Client: The target is a PaaI family thioesterase from Alphaproteobacteria, or possibly one domain of it, and the binder is a 63-residue minibinder.

The target sequence is: MIATALDRIPMPPVAKLLGWRVVDARPQEGWIRIVFDGKQDFCNPAGFVQGGMLSAMLDDTMGPAVFVMTEGRLFTTTITMNVNFLAPARPGPITGEATVTQLGKTIAFVEGRLTAAEGTLLATATSSIRLVEAAQALR

The starting design is: SAFIASLSEDEARELLADLVEEMVETPPKSKRNRKALAAVILEVAEEHGIPLGMFRWYLEAQQ

Folding the sequences together gives this model.
Amino acid sequence: MIATALDRIPMPPVAKLLGWRVVDARPQEGWIRIVFDGKQDFCNPAGFVQGGMLSAMLDDTMGPAVFVMTEGRLFTTTITMNVNFLAPARPGPITGEATVTQLGKTIAFVEGRLTAAEGTLLATATSSIRLVEAAQALR
Amino acid sequence: SAFIASLSEDEARELLADLVEEMVETPPKSKRNRKALAAVILEVAEEHGIPLGMFRWYLEAQQ
Repeated sequence: MIATALDRIPMPPVAKLLGWRVVDARPQEGWIRIVFDGKQDFCNPAGFVQGGMLSAMLDDTMGPAVFVMTEGRLFTTTITMNVNFLAPARPGPITGEATVTQLGKTIAFVEGRLTAAEGTLLATATSSIRLVEAAQALR
Repeated sequence: SAFIASLSEDEARELLADLVEEMVETPPKSKRNRKALAAVILEVAEEHGIPLGMFRWYLEAQQ
């Protein structure tokens, strides 16, 4: 179990829904690895995890990368996220990895990806994330 | 984005000023990230009707 700033906040309901677990993190490098449960309930009629659920997994990987890198000092709000869906995702474990590519004063940029248990690249993403000091949080 | 649309005029102007300052003083190092920051600035300004003057041309050139 890797100790991070995420241990200091309560788990949001969406993280429980997604089966979200931190597997590894390198806060000084802005990198995190998270595993999700690709549940049957997330699937379309063809039996593939819906793209919207994959996007939620990506957001819940890329946001935490920034939060951990800043040691929880900054609140984060996603401004934009661009997702490429590269392969169909079957039910089962889905691994998310994210790397902060630049941590600015007001905005951070993050890259993310999802892989299936057997290693297939399911999706890639980029995001821009608003940074707000905890004492000056905006919505 | 829904985030940008949800901002009040005062919040949007403050965010815009902060982002413009970042683009001018400490621009992102990669071309991809400069393009992304320019897009966010343009979206905030457009959504909230804030004029950018000649800076708009510079931002659009990043696209």

What is the site like?

Consultant: It is a stretch of β-sheet bearing the target's Ile79, Ile107 and Phe109, bordered by polar residues and by the loop Gly104, Lys105 and Thr106. The structures and binding outcomes we discuss all come from computer prediction, not from experiment.

Client: What does Lys29→Leu do to the binder?

Consultant: Predicted affinity falls. Lys29 lies in a binder loop and hydrogen-bonds through its backbone to the target's Gln102, whereas the mutant has no reliable placement. Leucine has the same backbone, so that bond does not explain the loss. An exposed loop may simply favor a polar residue.

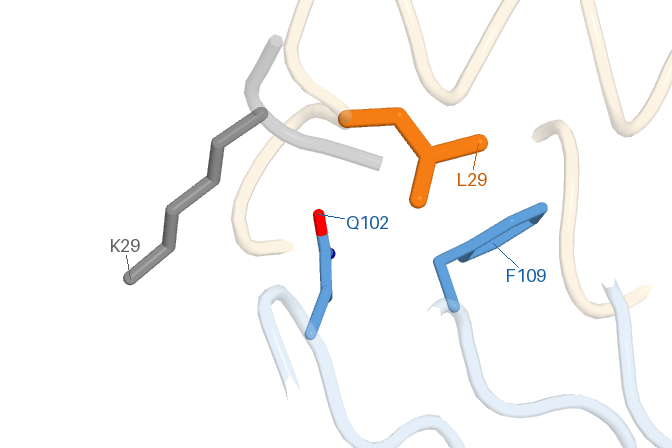
Lys29→Leu beside the target's Gln102 and Phe109, with the old side chain gray, the new one orange and target residues blue. Each close-up shows one of several predicted models, with close polar atoms joined by dashes; some don't hold up in repeat predictions, and the text doesn't count them.

Client: How about Glu22→Arg with Val40→Tyr?

Consultant: The pair is expected to reduce affinity. Glu22, in the binder's second helix, hydrogen-bonds to the backbone of the target's Lys105 and Thr106. Val40, in the third helix, rests on the target's Ile79. The mutant's binding mode is uncertain, and either the reversed charge or the bulky ring could be responsible.

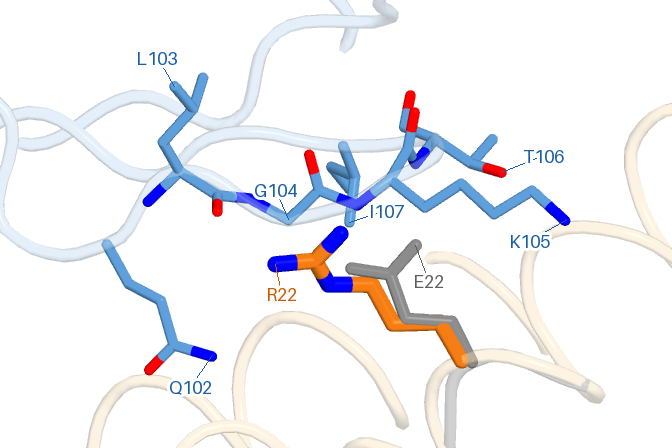
Glu22→Arg, laid onto the earlier design's pose, near target residues Gly104 to Ile107.

Client: And Ser1→Glu with Glu22→Lys?

Consultant: Predicted affinity falls against the starting design. The binder's Ser1 normally hydrogen-bonds to the backbone of the target's Ile79, so both replacements alter polar contacts. No dependable complex emerges, and their effects cannot be separated.

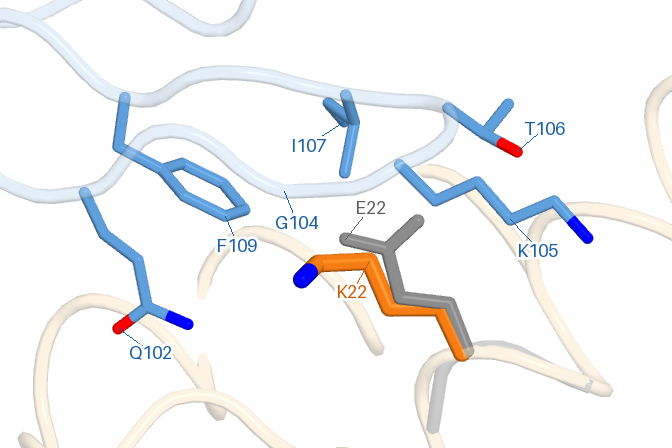
Glu22→Lys, laid onto the earlier design's pose, near the target's Gly104, Lys105 and Thr106.

Client: What about Glu22→Arg alone?

Consultant: That is expected to reduce affinity by itself, and the binder's position becomes unclear. A carboxylate can accept hydrogen bonds from backbone NH groups, which is probably what glutamate does at the target loop. Arginine cannot, and it brings positive charge near the target's Lys105.

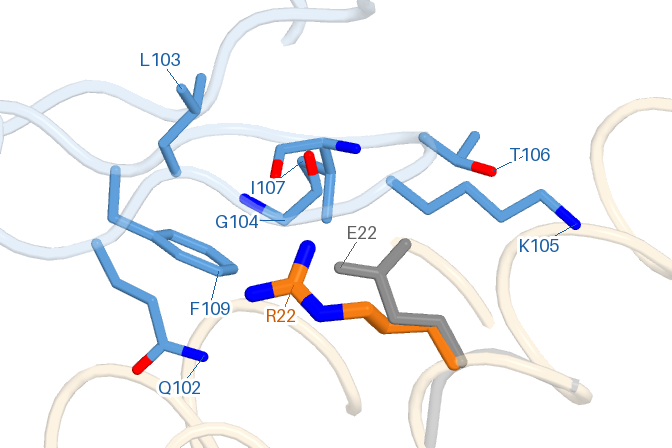
Glu22→Arg, laid onto the earlier design's pose, beside target residues Gln102 to Ile107.

Client: Then Glu22→Gly?

Consultant: Predicted affinity falls, with no settled pose. Glycine adds neither bulk nor positive charge, so the common cause seems to be losing glutamate's hold on the loop, although glycine may also weaken the helix. The starting sequence remains the best design so far.

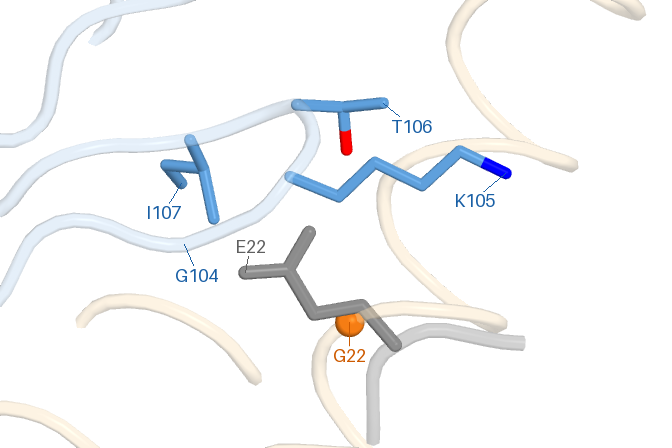
Glu22→Gly next to the target's Gly104, Lys105, Thr106 and Ile107.

Client: What happens with Glu9→Asp and Arg32→Glu?

Consultant: Predicted affinity is about the same, and neither is kept. Binder position 9 has no lasting target contact with either residue. Arg32, in the third helix, forms a salt bridge with the target's Glu111, which the new glutamate gives up. That bridge appears dispensable, perhaps because water competes well for exposed charges.

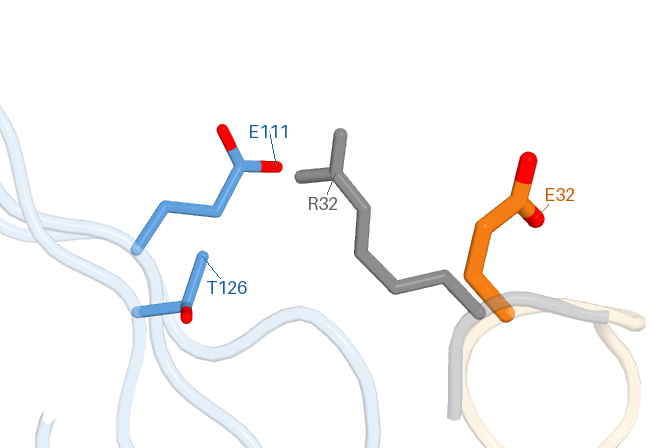
Arg32→Glu with the target's Glu111 and Thr126.

Client: How does Leu37→Phe fare?

Consultant: Predicted affinity rises, making this the best design so far. From the binder's third helix, leucine touches the target's Ile107, while phenylalanine reaches both Ile107 and Phe109. The broader ring probably covers this hydrophobic patch more fully. Elsewhere, the binder's Glu22 gains a hydrogen bond to the target's Thr106, and its Val40 reaches Ile107, although its Lys29 loses the bond to Gln102.

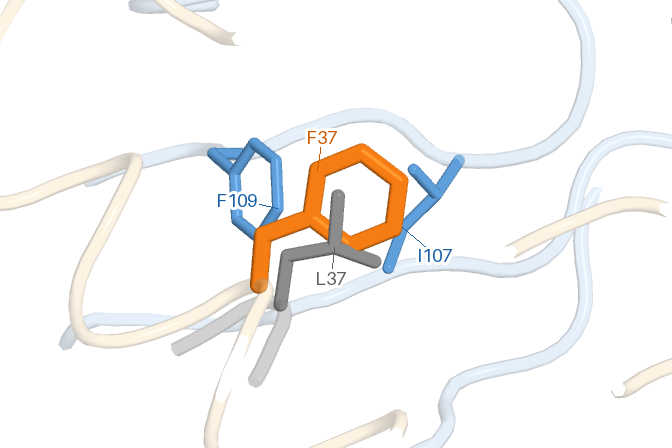
Leu37→Phe with the target's Ile107 and Phe109.

Client: On that background, what of Ala36→Gly with Val40→Ile?

Consultant: Predicted affinity falls sharply. The binder's Ala36 lies against the target's Phe109, and Val40 meets the target's Ile79 and Ile107. The mutant cannot be placed reliably. Glycine removes a methyl group and loosens a helix, while isoleucine may crowd a snug spot, so either could matter.

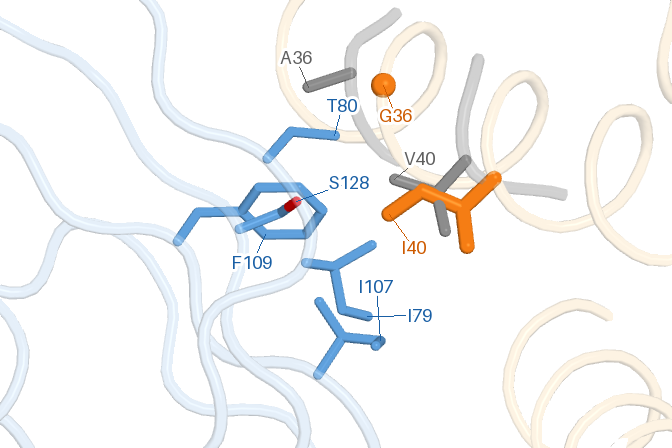
Val40→Ile and Ala36→Gly near the target's Ile79, Ile107 and Phe109.

Client: And Asn33→Ser with Val40→Met?

Consultant: These are expected to reduce affinity greatly, and no clear binding mode remains. Asn33, also in the binder's third helix, hydrogen-bonds to the target's Thr101 and touches Phe109. Serine may be too short for that, or methionine too long for valine's space.

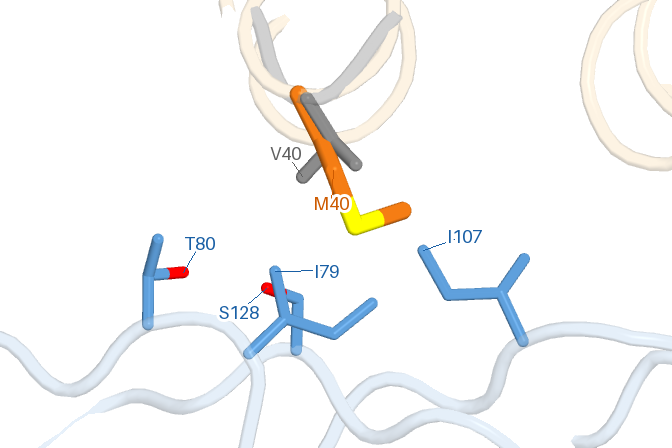
Val40→Met, laid onto the earlier design's pose, near the target's Ile79, Thr80, Ile107 and Ser128.

Client: What about Glu22→Ile with Ala36→Leu?

Consultant: There is a large fall in predicted affinity, with the pose left undefined. Isoleucine's side chain cannot hydrogen-bond to the target loop as glutamate's does. Leucine might also be too big against the target's Phe109, but its share is unknown.

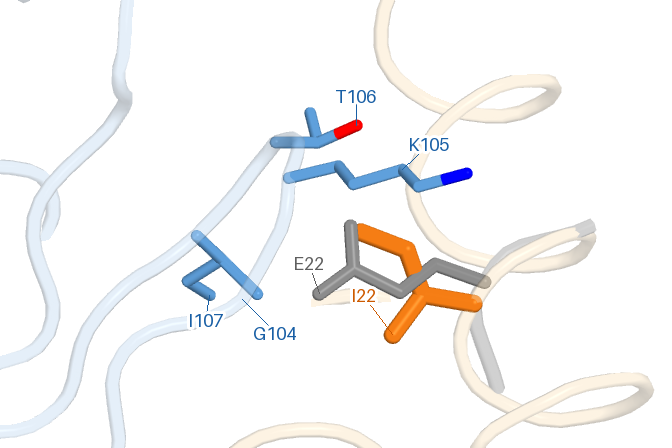
Glu22→Ile, laid onto the earlier design's pose, by target residues Gly104 to Ile107.

Client: How do Phe3→Glu and Glu22→Asp do together?

Consultant: Predicted affinity falls steeply. Phe3, in the binder's first helix, nestles against the target's Thr77, Ile79 and Arg130, and glutamate puts a charge on that partly hydrophobic surface. Aspartate at 22 keeps the charge but shortens the reach. Without a trustworthy pose, both remain suspects.

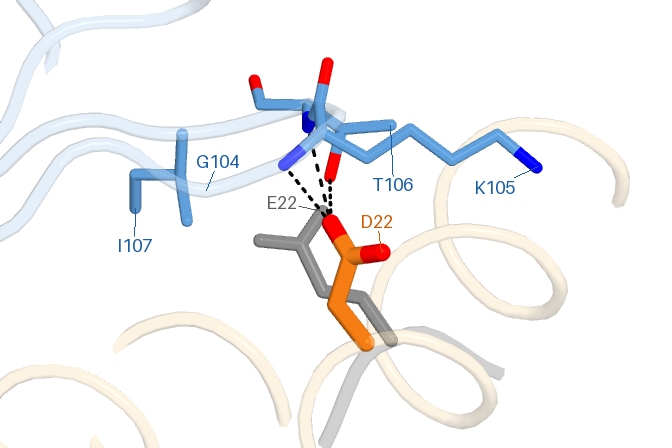
Glu22→Asp beside the target's Gly104, Lys105, Thr106 and Ile107.

Client: And Glu22→Asp with Glu43→Asp?

Consultant: This mutant is expected to reduce affinity substantially, and its placement is uncertain. The binder's Glu43 only grazes the target's Thr80, so position 22 is the likelier cause, though it is not isolated. Negative charge alone may be insufficient without glutamate's length. Leu37→Phe is still the only replacement carried forward.

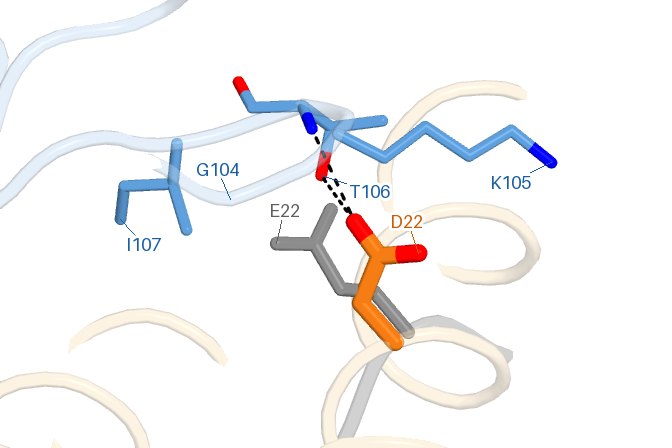
Glu22→Asp facing target residues Gly104 to Ile107.

Client: What does Asn33→Asp do?

Consultant: It is expected to enhance affinity and gives the best design so far. Like asparagine, aspartate hydrogen-bonds to the target's Thr101 and touches Phe109. It has nearly the same shape, and its carboxylate may accept the threonine's hydrogen bond more strongly. Nearby, the binder's Arg32 gains contact with the target's Thr126, and its Pro28 settles against the target's Phe109.

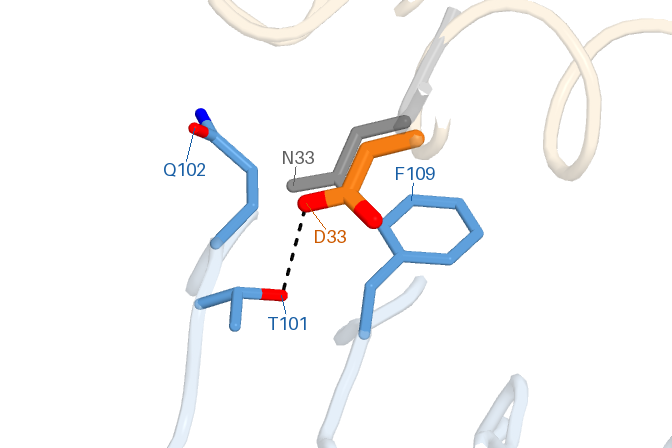
Asn33→Asp with the target's Thr101, Gln102 and Phe109.

Client: How about Ala2→Ser with Val20→Ile?

Consultant: Predicted affinity rises, and both pass into the best design so far. These positions, in the binder's first and second helices, have no persistent target contact before or after, so the interface offers no explanation. An effect on the binder's own fold is possible.

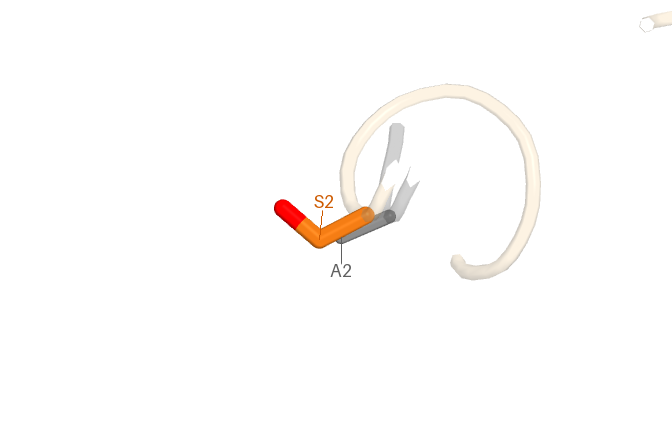
Ala2→Ser, with no target residue close enough to be drawn.

Client: And Leu19→Phe?

Consultant: Predicted affinity is essentially unchanged, so leucine stays. From the binder's second helix, leucine touches the target's Thr106 and Ile107, and phenylalanine adds Ile79. However, the binder's Glu22 loses its packing against Thr106, and its Val40 loses contact with Ile107. The ring seems to trade contacts with its neighbors.

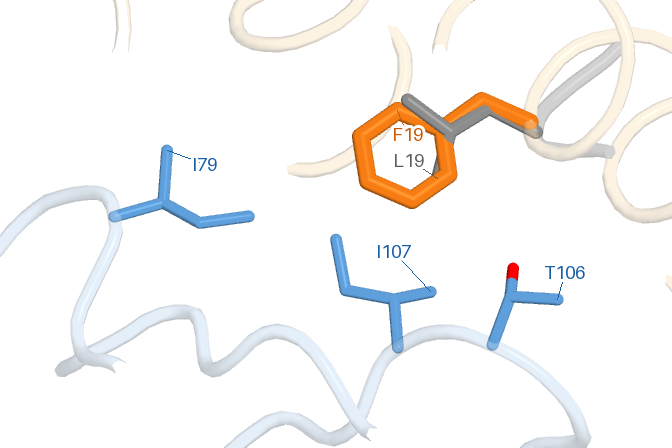
Leu19→Phe with the target's Ile79, Thr106 and Ile107.

Client: What of Met23→Tyr with Met54→Arg?

Consultant: Together they are expected to enhance affinity, and this mutant becomes the best design so far. Neither position, in the binder's second and fourth helices, holds a contact with the target in either version. The contacts leave the gain unexplained, and neither replacement can be credited alone.

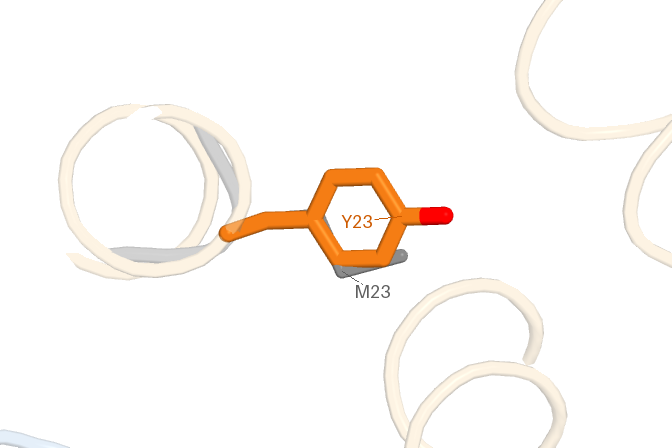
Met23→Tyr, with no target residue near enough to be drawn.

Client: What does Phe37→Trp do?

Consultant: Predicted affinity falls a long way. Phenylalanine spans the target's Ile107 and Phe109, but with tryptophan no convincing complex forms. Alongside the leucine result, this suggests a space that a single ring fills and a double ring overcrowds.

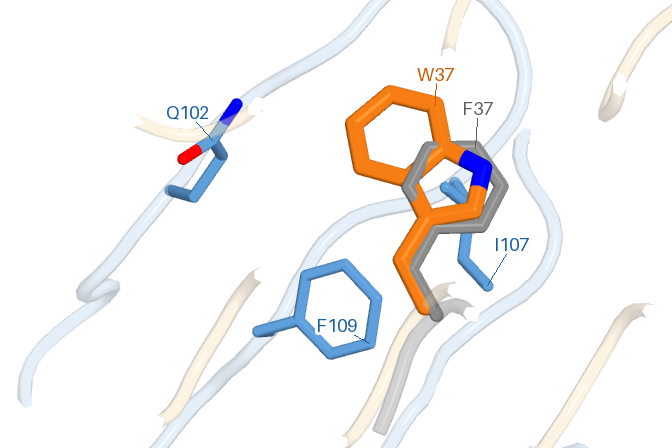
Phe37→Trp near the target's Gln102, Ile107 and Phe109.

Client: Which design is best overall?

Consultant: The one combining Ala2→Ser, Val20→Ile, Met23→Tyr, Asn33→Asp, Leu37→Phe and Met54→Arg. Its predicted affinity is far above the start's, and its interface is modelled with confidence, including the backbone bond from its Lys29 to the target's Gln102.

Its sequence is: SSFIASLSEDEARELLADLIEEYVETPPKSKRDRKAFAAVILEVAEEHGIPLGRFRWYLEAQQ

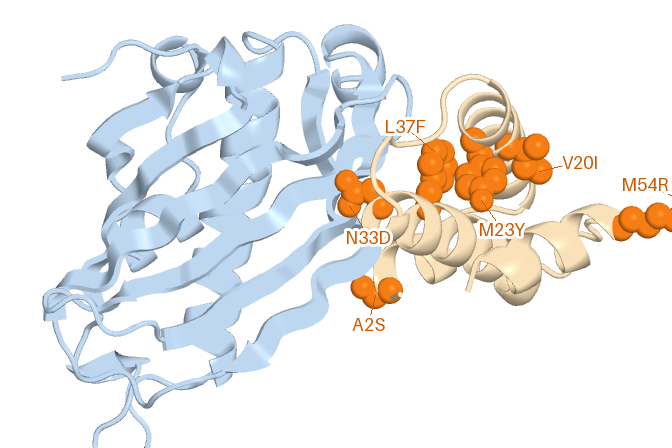
The whole final complex, with the target pale blue, the binder pale orange and side chains that differ from the start as orange spheres.

Client: So what does this target want from a binder?

Consultant: The predictions favor closely fitted hydrophobic groups over the target's Ile79, Ile107 and Phe109, flanked by hydrogen-bond acceptors. On the binder, that means phenylalanine at 37, glutamate at 22 for the target's Lys105 and Thr106, and aspartate at 33 for its Thr101. Binder position 19 accepts leucine or phenylalanine, and the Arg32 salt bridge looks optional. Ser1, Phe3, Ala36 and Val40 are sensible to keep, though the evidence comes only from paired replacements. The predictions disfavor leucine at 29, tryptophan at 37, and shortening Glu22 or removing or reversing its charge.